Mutating a minibinder against a Chloroflexota cupin domain protein

The target is an (S)-ureidoglycine aminohydrolase cupin domain-containing protein from Chloroflexota, possibly just one domain of it.

Target sequence: MSNQDGLIRSIDPHSAVLDSWPITERDILQGTPAASGKVLWQSDNQCLLNGVWSCTPGSFEFDFTWDETIYFINGRVEISDESGHSQIYNGGDYIHITKGTKTVWKVKQKILKVFYIRSDDPVVF

Starting binder sequence: MKFLERFAKKNPEFKKKYEALKEKVKSLSDDEREDEWFDLAGLFPNLISQAEYDEGLAEILAIQ

Here is the predicted structure of the unmutated complex.
């Protein structure tokens, strides 16, 4: 059994085995993007969590019901919002997406990212 | 034989689009070539693996 009570936890994002976190088919706009991830730590009330996430090329909609801070390890993605603002992010980029932002992701090269989520409600994958 | 040529031989609809794209990309930047490949590959869902997508992109970027 894994020890989940440790004071220091780690994942190597480059070698971790990630679980399938499928993108809802209704939200897919192009291609067959396949997302996967792994939670490193989650608070007792389940409202704070961090982890690793990966996604293959494709395009999808995602409505952020939580705040999320992201560091992109590698890959290339265009993220746009409903105002029409759009930005391309690459490995090395560090961004924050605020709760309430409705986005379109266009993953041009496979993404590997680490993330931290703050939510008003418990998060379950 | 490179991935794009192999896949085109097996997939007539892909071949048609790839032949047009091959000439078009010669005048495009790397970013524009990436977008063209993204669009083309997206028309053949479930037929191109992740490794093949990466291989195809590298081949598109290398066209002279």
């Amino acid at each position: 059994m894994s020890n989940q009570d440790g004071l220091i936890r780690s994942i190597d994002p480059h070698s971790a085995v990630l679980d399938s976190w499928p993108i809802t088919e209704r939200d897919i706009l192009q291609g067959t993007p396949a997302a996967s991830g792994k939670v490193l730590w989650q608070s007792d009330n389940q409202c704070l969590l961090n982890g690793v996430w990966s996604c293959t090329p494709g395009s999808f909609e995602f409505d952020f019901t939580w705040d999320e801070t992201i560091y992109f390890i590698n890959g290339r993605v265009e993220i746009s919002d409903e105002s029409g603002h759009s930005q391309i992010y690459n490995g090395g980029d560090y961004i924050h997406i605020t709760k309430g932002t409705k986005t379109v992701w266009k993953v041009k090269q496979k993404i590997l990212k680490v993330f931290y989520i703050r939510s008003d409600d418990p998060v379950v994958f | 034989m490179k991935f794009l040529e192999r896949f085109a031989k097996k997939n007539p609809e892909f071949k048609k689009k790839y032949e047009a794209l091959k000439e078009k990309v010669k005048s495009l930047s790397d970013d524009e070539r990436e977008d063209e490949w993204f669009d083309l590959a997206g028309l053949f869902p479930n037929l191109i693996s992740q490794a093949e997508y990466d291989e195809g992109l590298a081949e598109i970027l290398a066209i002279q």

All structures and binding outcomes here are computed, not measured.

Round 1. What does D35→E/F38→P do to the starting binder, the first template (the best design so far)?

Result: It is predicted to bind far worse, with no reliable pose. In the binder's third helix, D35 forms a salt bridge with the target's K108, and F38 rests against target Q30, G58 and K106 to K108. Proline removes the ring and tends to break helices, making it the likelier culprit.

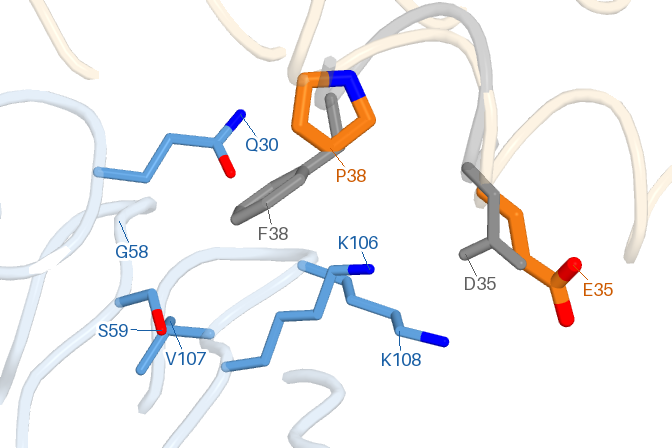
D35→E/F38→P overlaid on the template's pose near target Q30 and K106 to K108, with old side chains gray, new ones orange and target residues blue. Throughout, dashed lines are the polar contacts of just the one model drawn; the text goes by what most predictions agree on, which may be fewer bonds.

Round 2. How does D31→N/E34→L fare in the same helix?

Result: The pair is expected to enhance affinity and becomes the template. Both positions give up salt bridges to target R76 but still touch it. L34 also lies against target K108 and Q109, whose long side chains may suit a nonpolar partner. Binder D35 picks up the bridge to R76, and binder Q50 gains hydrogen bonds to target T32.

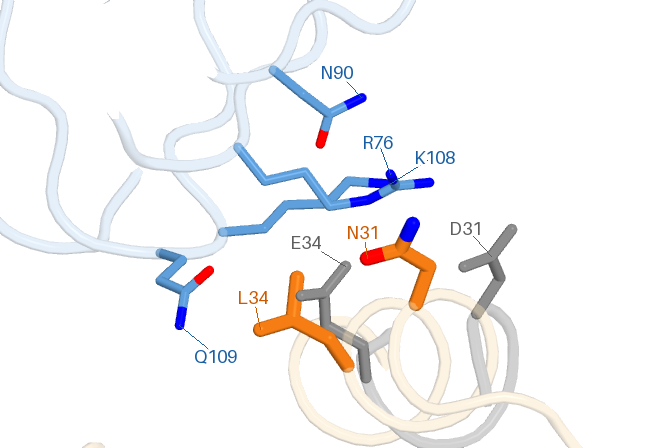
D31→N/E34→L beside target R76, N90, K108 and Q109.

Round 3. What happens with L57→S in the fourth helix?

Result: The binder is predicted to bind worse. L57 only grazes target Q109, and serine makes no lasting contact. Binder L34 also loses its packing on target R76 and K108, so the cost may be indirect.

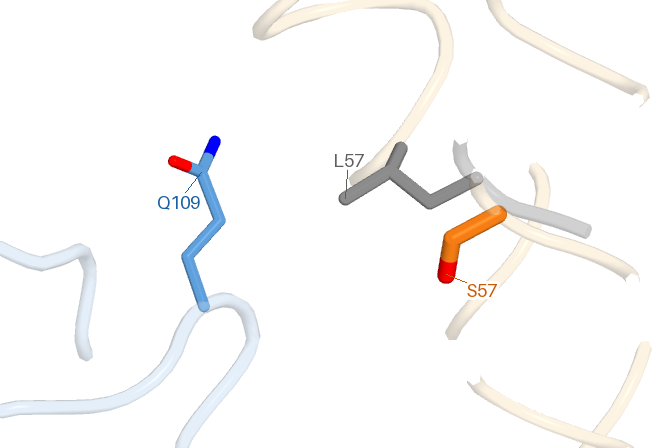
L57→S near target Q109.

Round 4. What about Y18→L/A58→K, in the second and fourth helices?

Result: Predicted affinity is about unchanged, and the template stays. Neither position holds a contact with the target, before or after.

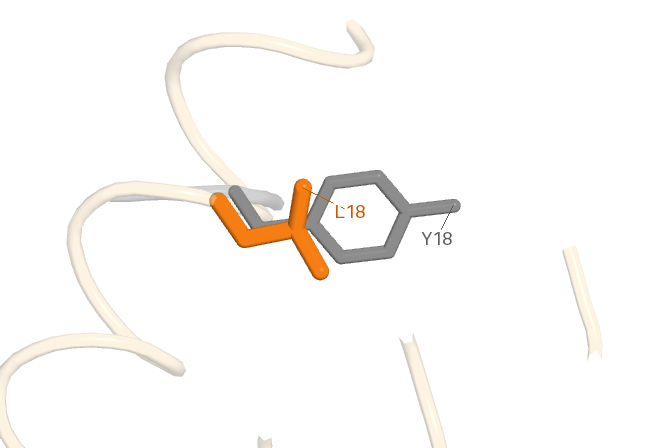
Y18→L, with no target residue close enough to show.

Round 5. How does Q50→D play out in the fourth helix?

Result: It is computed to be unfavorable. Q50 hydrogen-bonds to target T32, T56 and the backbone of P57, while aspartate keeps only T56. Its shorter reach or its charge may suit these loops less well.

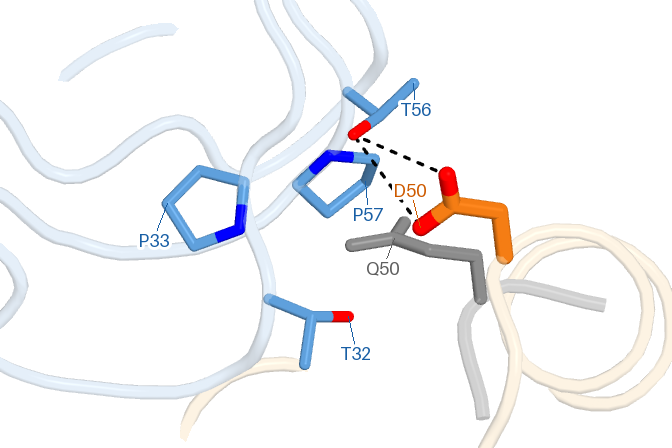
Q50→D among target T32, T56 and P57.

Round 6. What follows from N31→W/Q50→Y?

Result: Expected affinity drops sharply, and no dependable pose emerges. Large rings replace the amide lying against target R76 and the one bonding to the target's loops. Either could crowd its site.

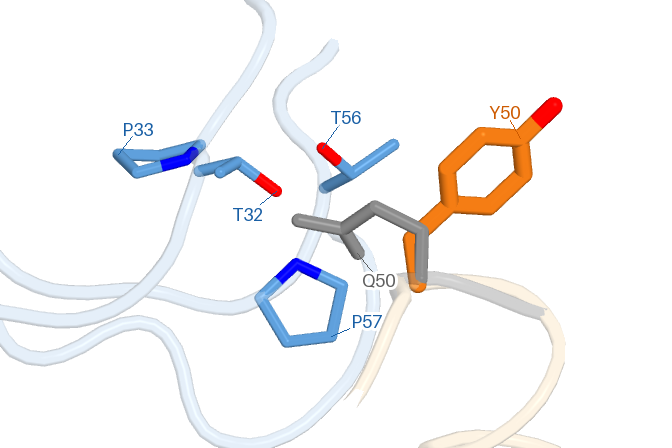
Q50→Y overlaid on the template's pose near target T32, T56 and P57.

Round 7. What is the effect of S27→T in the second helix?

Result: The mutation is computed to be neutral and is not kept. Neither serine nor the slightly larger threonine engages the target.

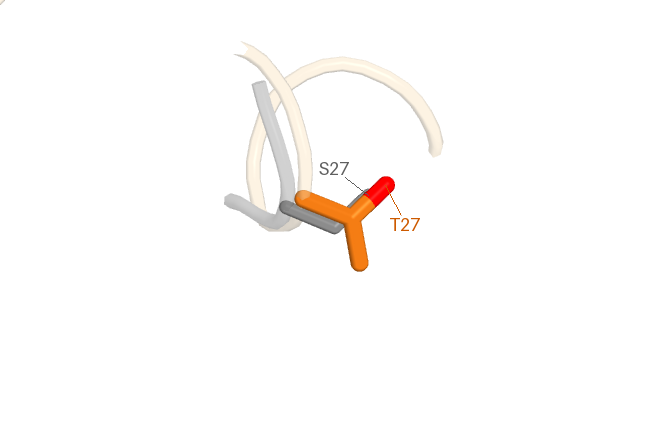
S27→T, with no target residue within view.

Round 8. How does the binder respond to D35→K/Q50→E?

Result: It is predicted to bind much worse and finds no convincing pose. D35 bridges the target's positively charged R76 and K108, which would probably repel lysine. Glutamate may add to the harm, since it cannot donate hydrogen bonds as Q50 does.

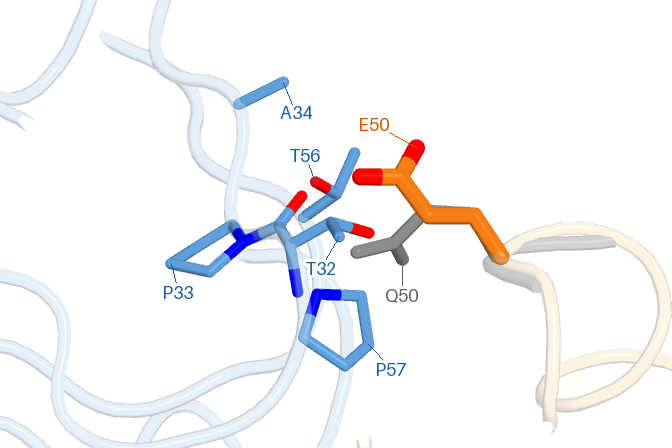
Q50→E overlaid on the template's pose near target T32, T56 and P57.

Round 9. What does N31→E/L34→E bring?

Result: The pair is expected to reduce affinity. Both glutamates retain the old packing and add salt bridges to target R76, and E34 hydrogen-bonds to target Q109. However, binder Q50 loses its bonds to target T32. As in round 2, the uncharged pair wins, perhaps because these salt bridges do not repay the cost of stripping water from the acids.

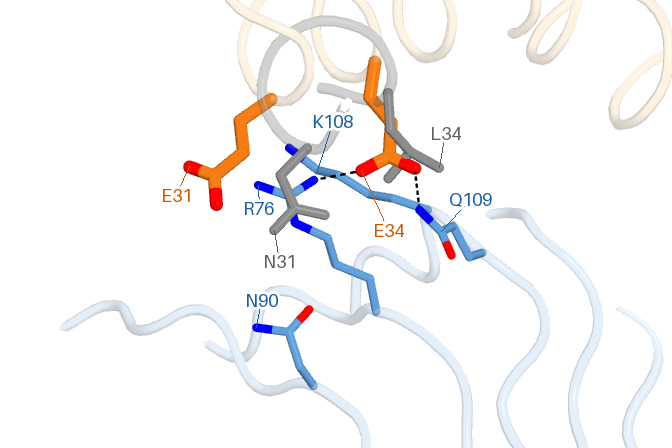
N31→E/L34→E beside target R76, K108 and Q109.

Round 10. Where does F38→Y/Q50→L lead?

Result: This variant is predicted to bind worse. Y38 stays on target K106 to K108 but lacks phenylalanine's contacts with Q30 and G58. L50 touches target T56, but its side chain cannot form hydrogen bonds. Either loss could be responsible.

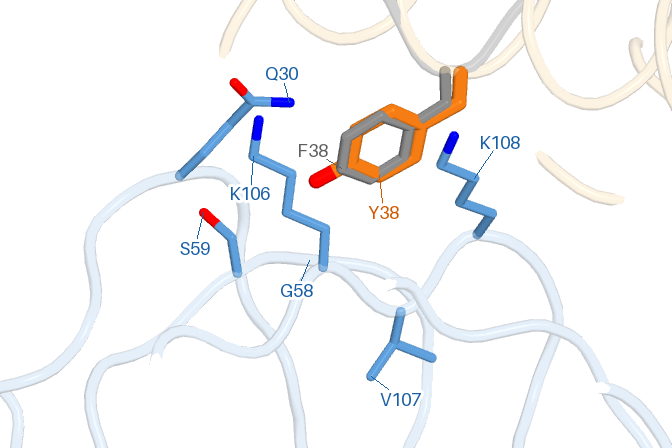
F38→Y near target Q30, G58 and K106 to K108.

Round 11. How do N31→T/D35→E work together?

Result: The combination is computed to be unfavorable. T31 scarcely reaches target R76, on which asparagine rested. The longer E35 keeps the salt bridge to target K108, but loses R76 and approaches the target's negative E78. This suggests that length matters at position 35, though T31 may share the blame.

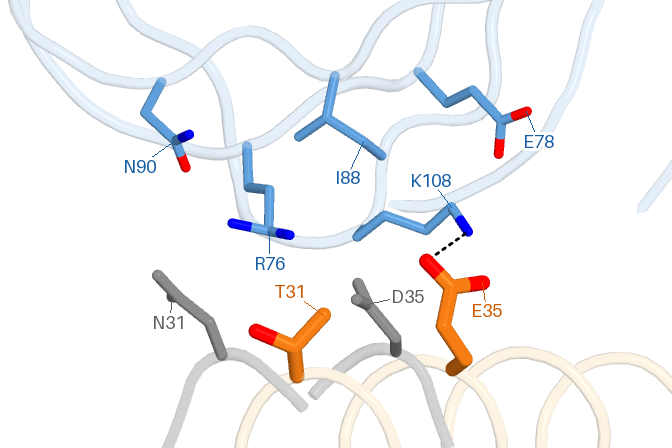
N31→T/D35→E near target R76, E78 and K108.

Round 12. What does D35→L do by itself?

Result: It is expected to reduce affinity greatly, leaving no trustworthy pose. Leucine is similar in size to aspartate but cannot form salt bridges with target R76 and K108. With only one mutation involved, this is the clearest sign that the acid matters.

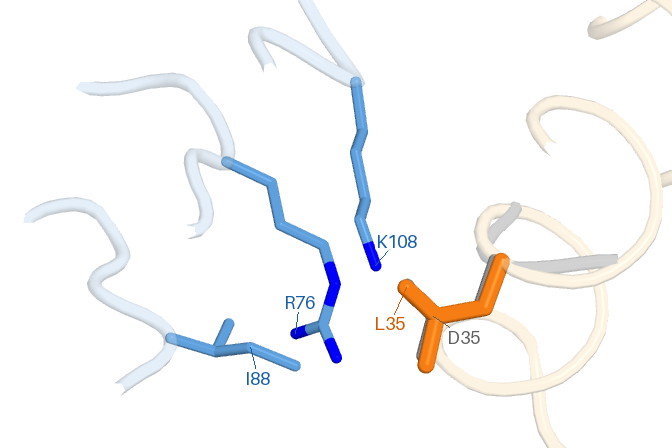
D35→L overlaid on the template's pose near target R76, I88 and K108.

Round 13. What comes of G42→H/Y53→Q, in the third and fourth helices?

Result: The pair is computed to be highly unfavorable, with no clear pose. G42 just brushes target Q30, where histidine may not fit. Y53 lies against target P57 and K108 and hydrogen-bonds to the K108 backbone, a role glutamine may be unable to fill.

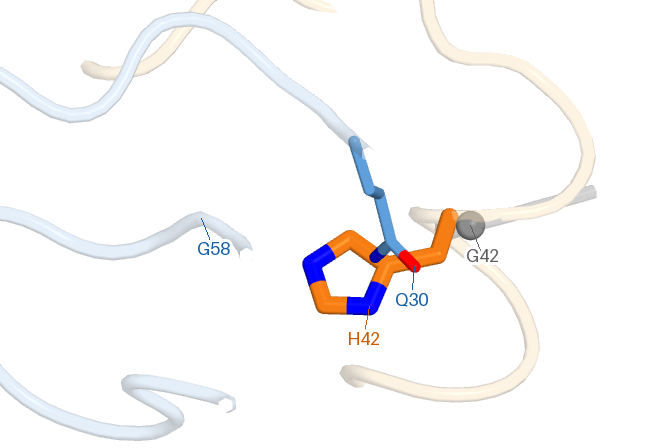
G42→H overlaid on the template's pose near target Q30 and G58.

Round 14. How does S27→T/L34→I compare?

Result: It is predicted to bind better, and both mutations enter the template. T27 makes no steady contact and was neutral alone, which points to I34. Isoleucine meets the same target residues as leucine, R76, K108 and Q109. Its branching may fit more snugly, but the contacts do not explain the gain.

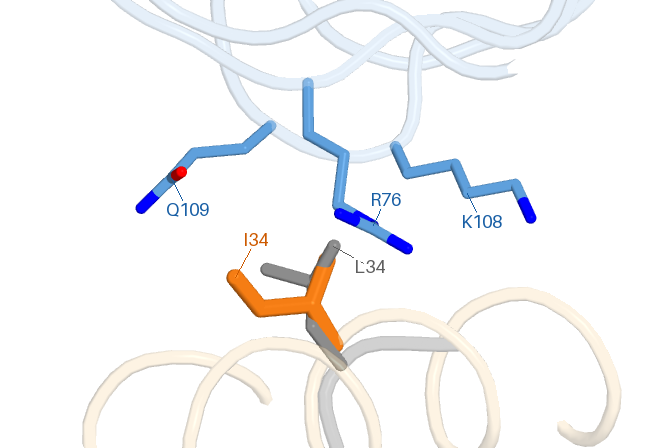
L34→I beside target R76, K108 and Q109.

Round 15. What happens with N31→Q/F38→R?

Result: Predicted binding is far weaker, and the pose is uncertain. Arginine puts positive charge where F38 lay against target K106 to K108, plausibly repelling the lysines. The longer Q31 may also upset the hydrogen bond that N31 now makes to target R76.

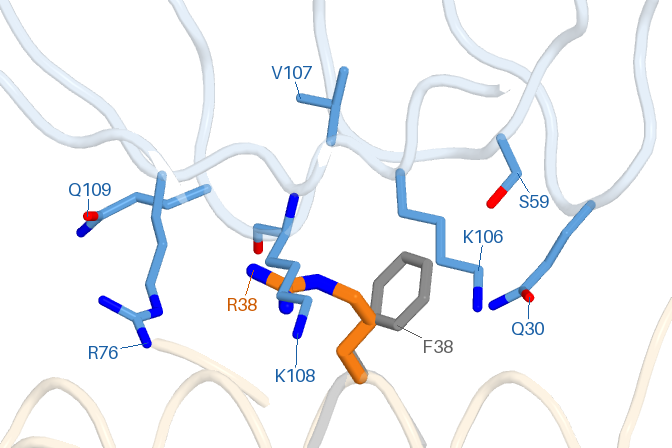
F38→R overlaid on the template's pose near target R76 and K106 to K108.

Round 16. What does L57→S do on the current template?

Result: This time, expected affinity is roughly the same, and the template stands. Serine gives up leucine's packing on target Q109, while binder I34 loses target R76 and binder F38 gains target G58. Alongside round 3, this suggests that the value of L57 depends on the rest of the design.

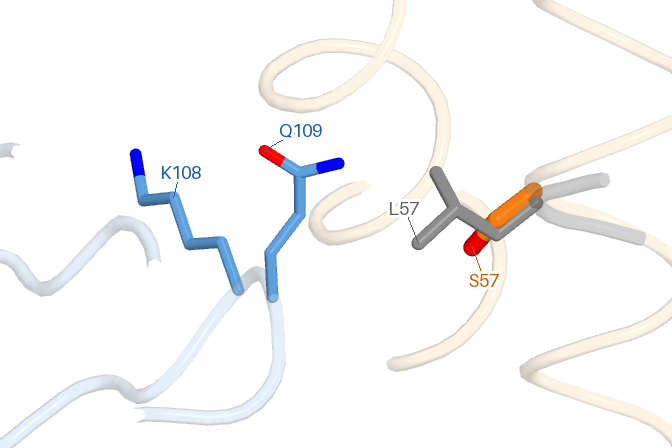
L57→S near target K108 and Q109.

Round 17. And Q50→D on this template?

Result: Again, it is predicted to bind worse. Here Q50 touches and hydrogen-bonds to target T56, whereas D50 bonds to both T32 and T56. Lost hydrogen bonds therefore cannot explain this result, and the charge or shorter side chain may itself be the drawback.

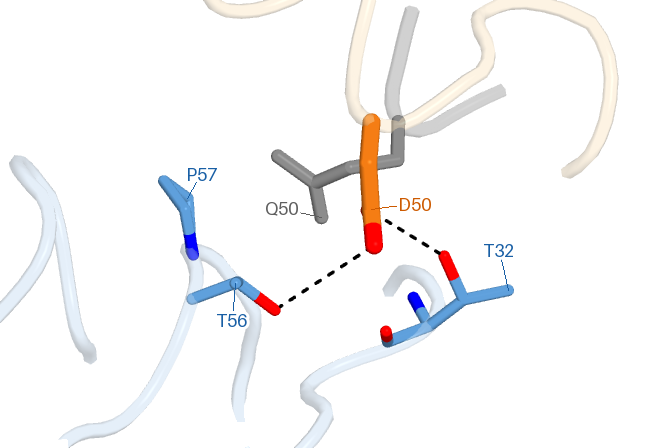
Q50→D among target T32, T56 and P57.

Round 18. What is the effect of Y18→L/L21→V/N46→G/L47→E?

Result: The set is computed to be favorable and is carried forward. Positions 18 and 21 lie in the second helix, and 46 and 47 in the loop before the fourth. N46 only skimmed target Q30 and G31, and none of the new residues holds a target contact. The binder's own fold may benefit, but no single mutation can be credited.

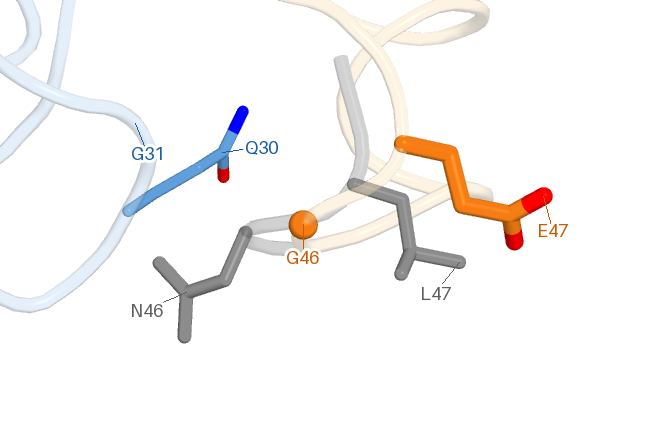
N46→G/L47→E near target Q30 and G31.

Round 19. How does F38→W fare?

Result: It is expected to enhance affinity and is kept. Tryptophan retains the packing on target K106 to K108 and extends to Q30, G58 and S59, so its broader ring probably covers this patch more fully. Binder N31 also gains a hydrogen bond to target N90.

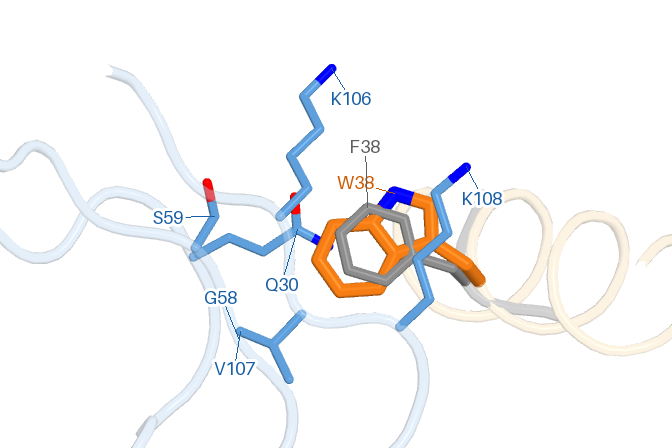
F38→W beside target Q30, G58, S59 and K106 to K108.

The best design is the one from round 19, carrying Y18→L/L21→V/S27→T/D31→N/E34→I/F38→W/N46→G/L47→E. It is predicted to bind far better than the starting binder, with a confidently modelled interface.

Final binder sequence: MKFLERFAKKNPEFKKKLEAVKEKVKTLSDNERIDEWWDLAGLFPGEISQAEYDEGLAEILAIQ

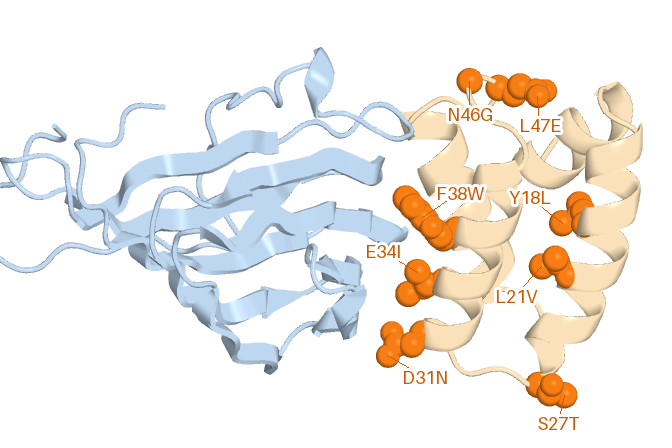
The final complex, with the target pale blue, the binder pale orange and side chains that differ from the start as orange spheres.

Against this target, the predictions favor a third helix that combines uncharged packing with one well-placed acid. Position 38 prefers a large aromatic, tryptophan best among those tried, over target K106 to K108. Position 34 favors a branched nonpolar residue, especially isoleucine, against target R76, K108 and Q109. Position 35 needs aspartate to bridge target R76 and K108, and position 31 does well with a neutral asparagine near target R76 and N90.

In the fourth helix, the predictions favor glutamine at 50, beside target T56 and P57. Tyrosine is worth keeping at 53, against target P57 and K108, although it was only replaced in a pair. Leucine at 57 matters less consistently.

The clearest things to avoid are leucine at 35 and aspartate at 50. Acids at both 31 and 34 are also disfavored, despite their salt bridges. Proline or arginine at 38, lysine or glutamate at 35, and bulky rings at 31, 42 or 50 all appear in variants predicted to bind worse, though always alongside another mutation.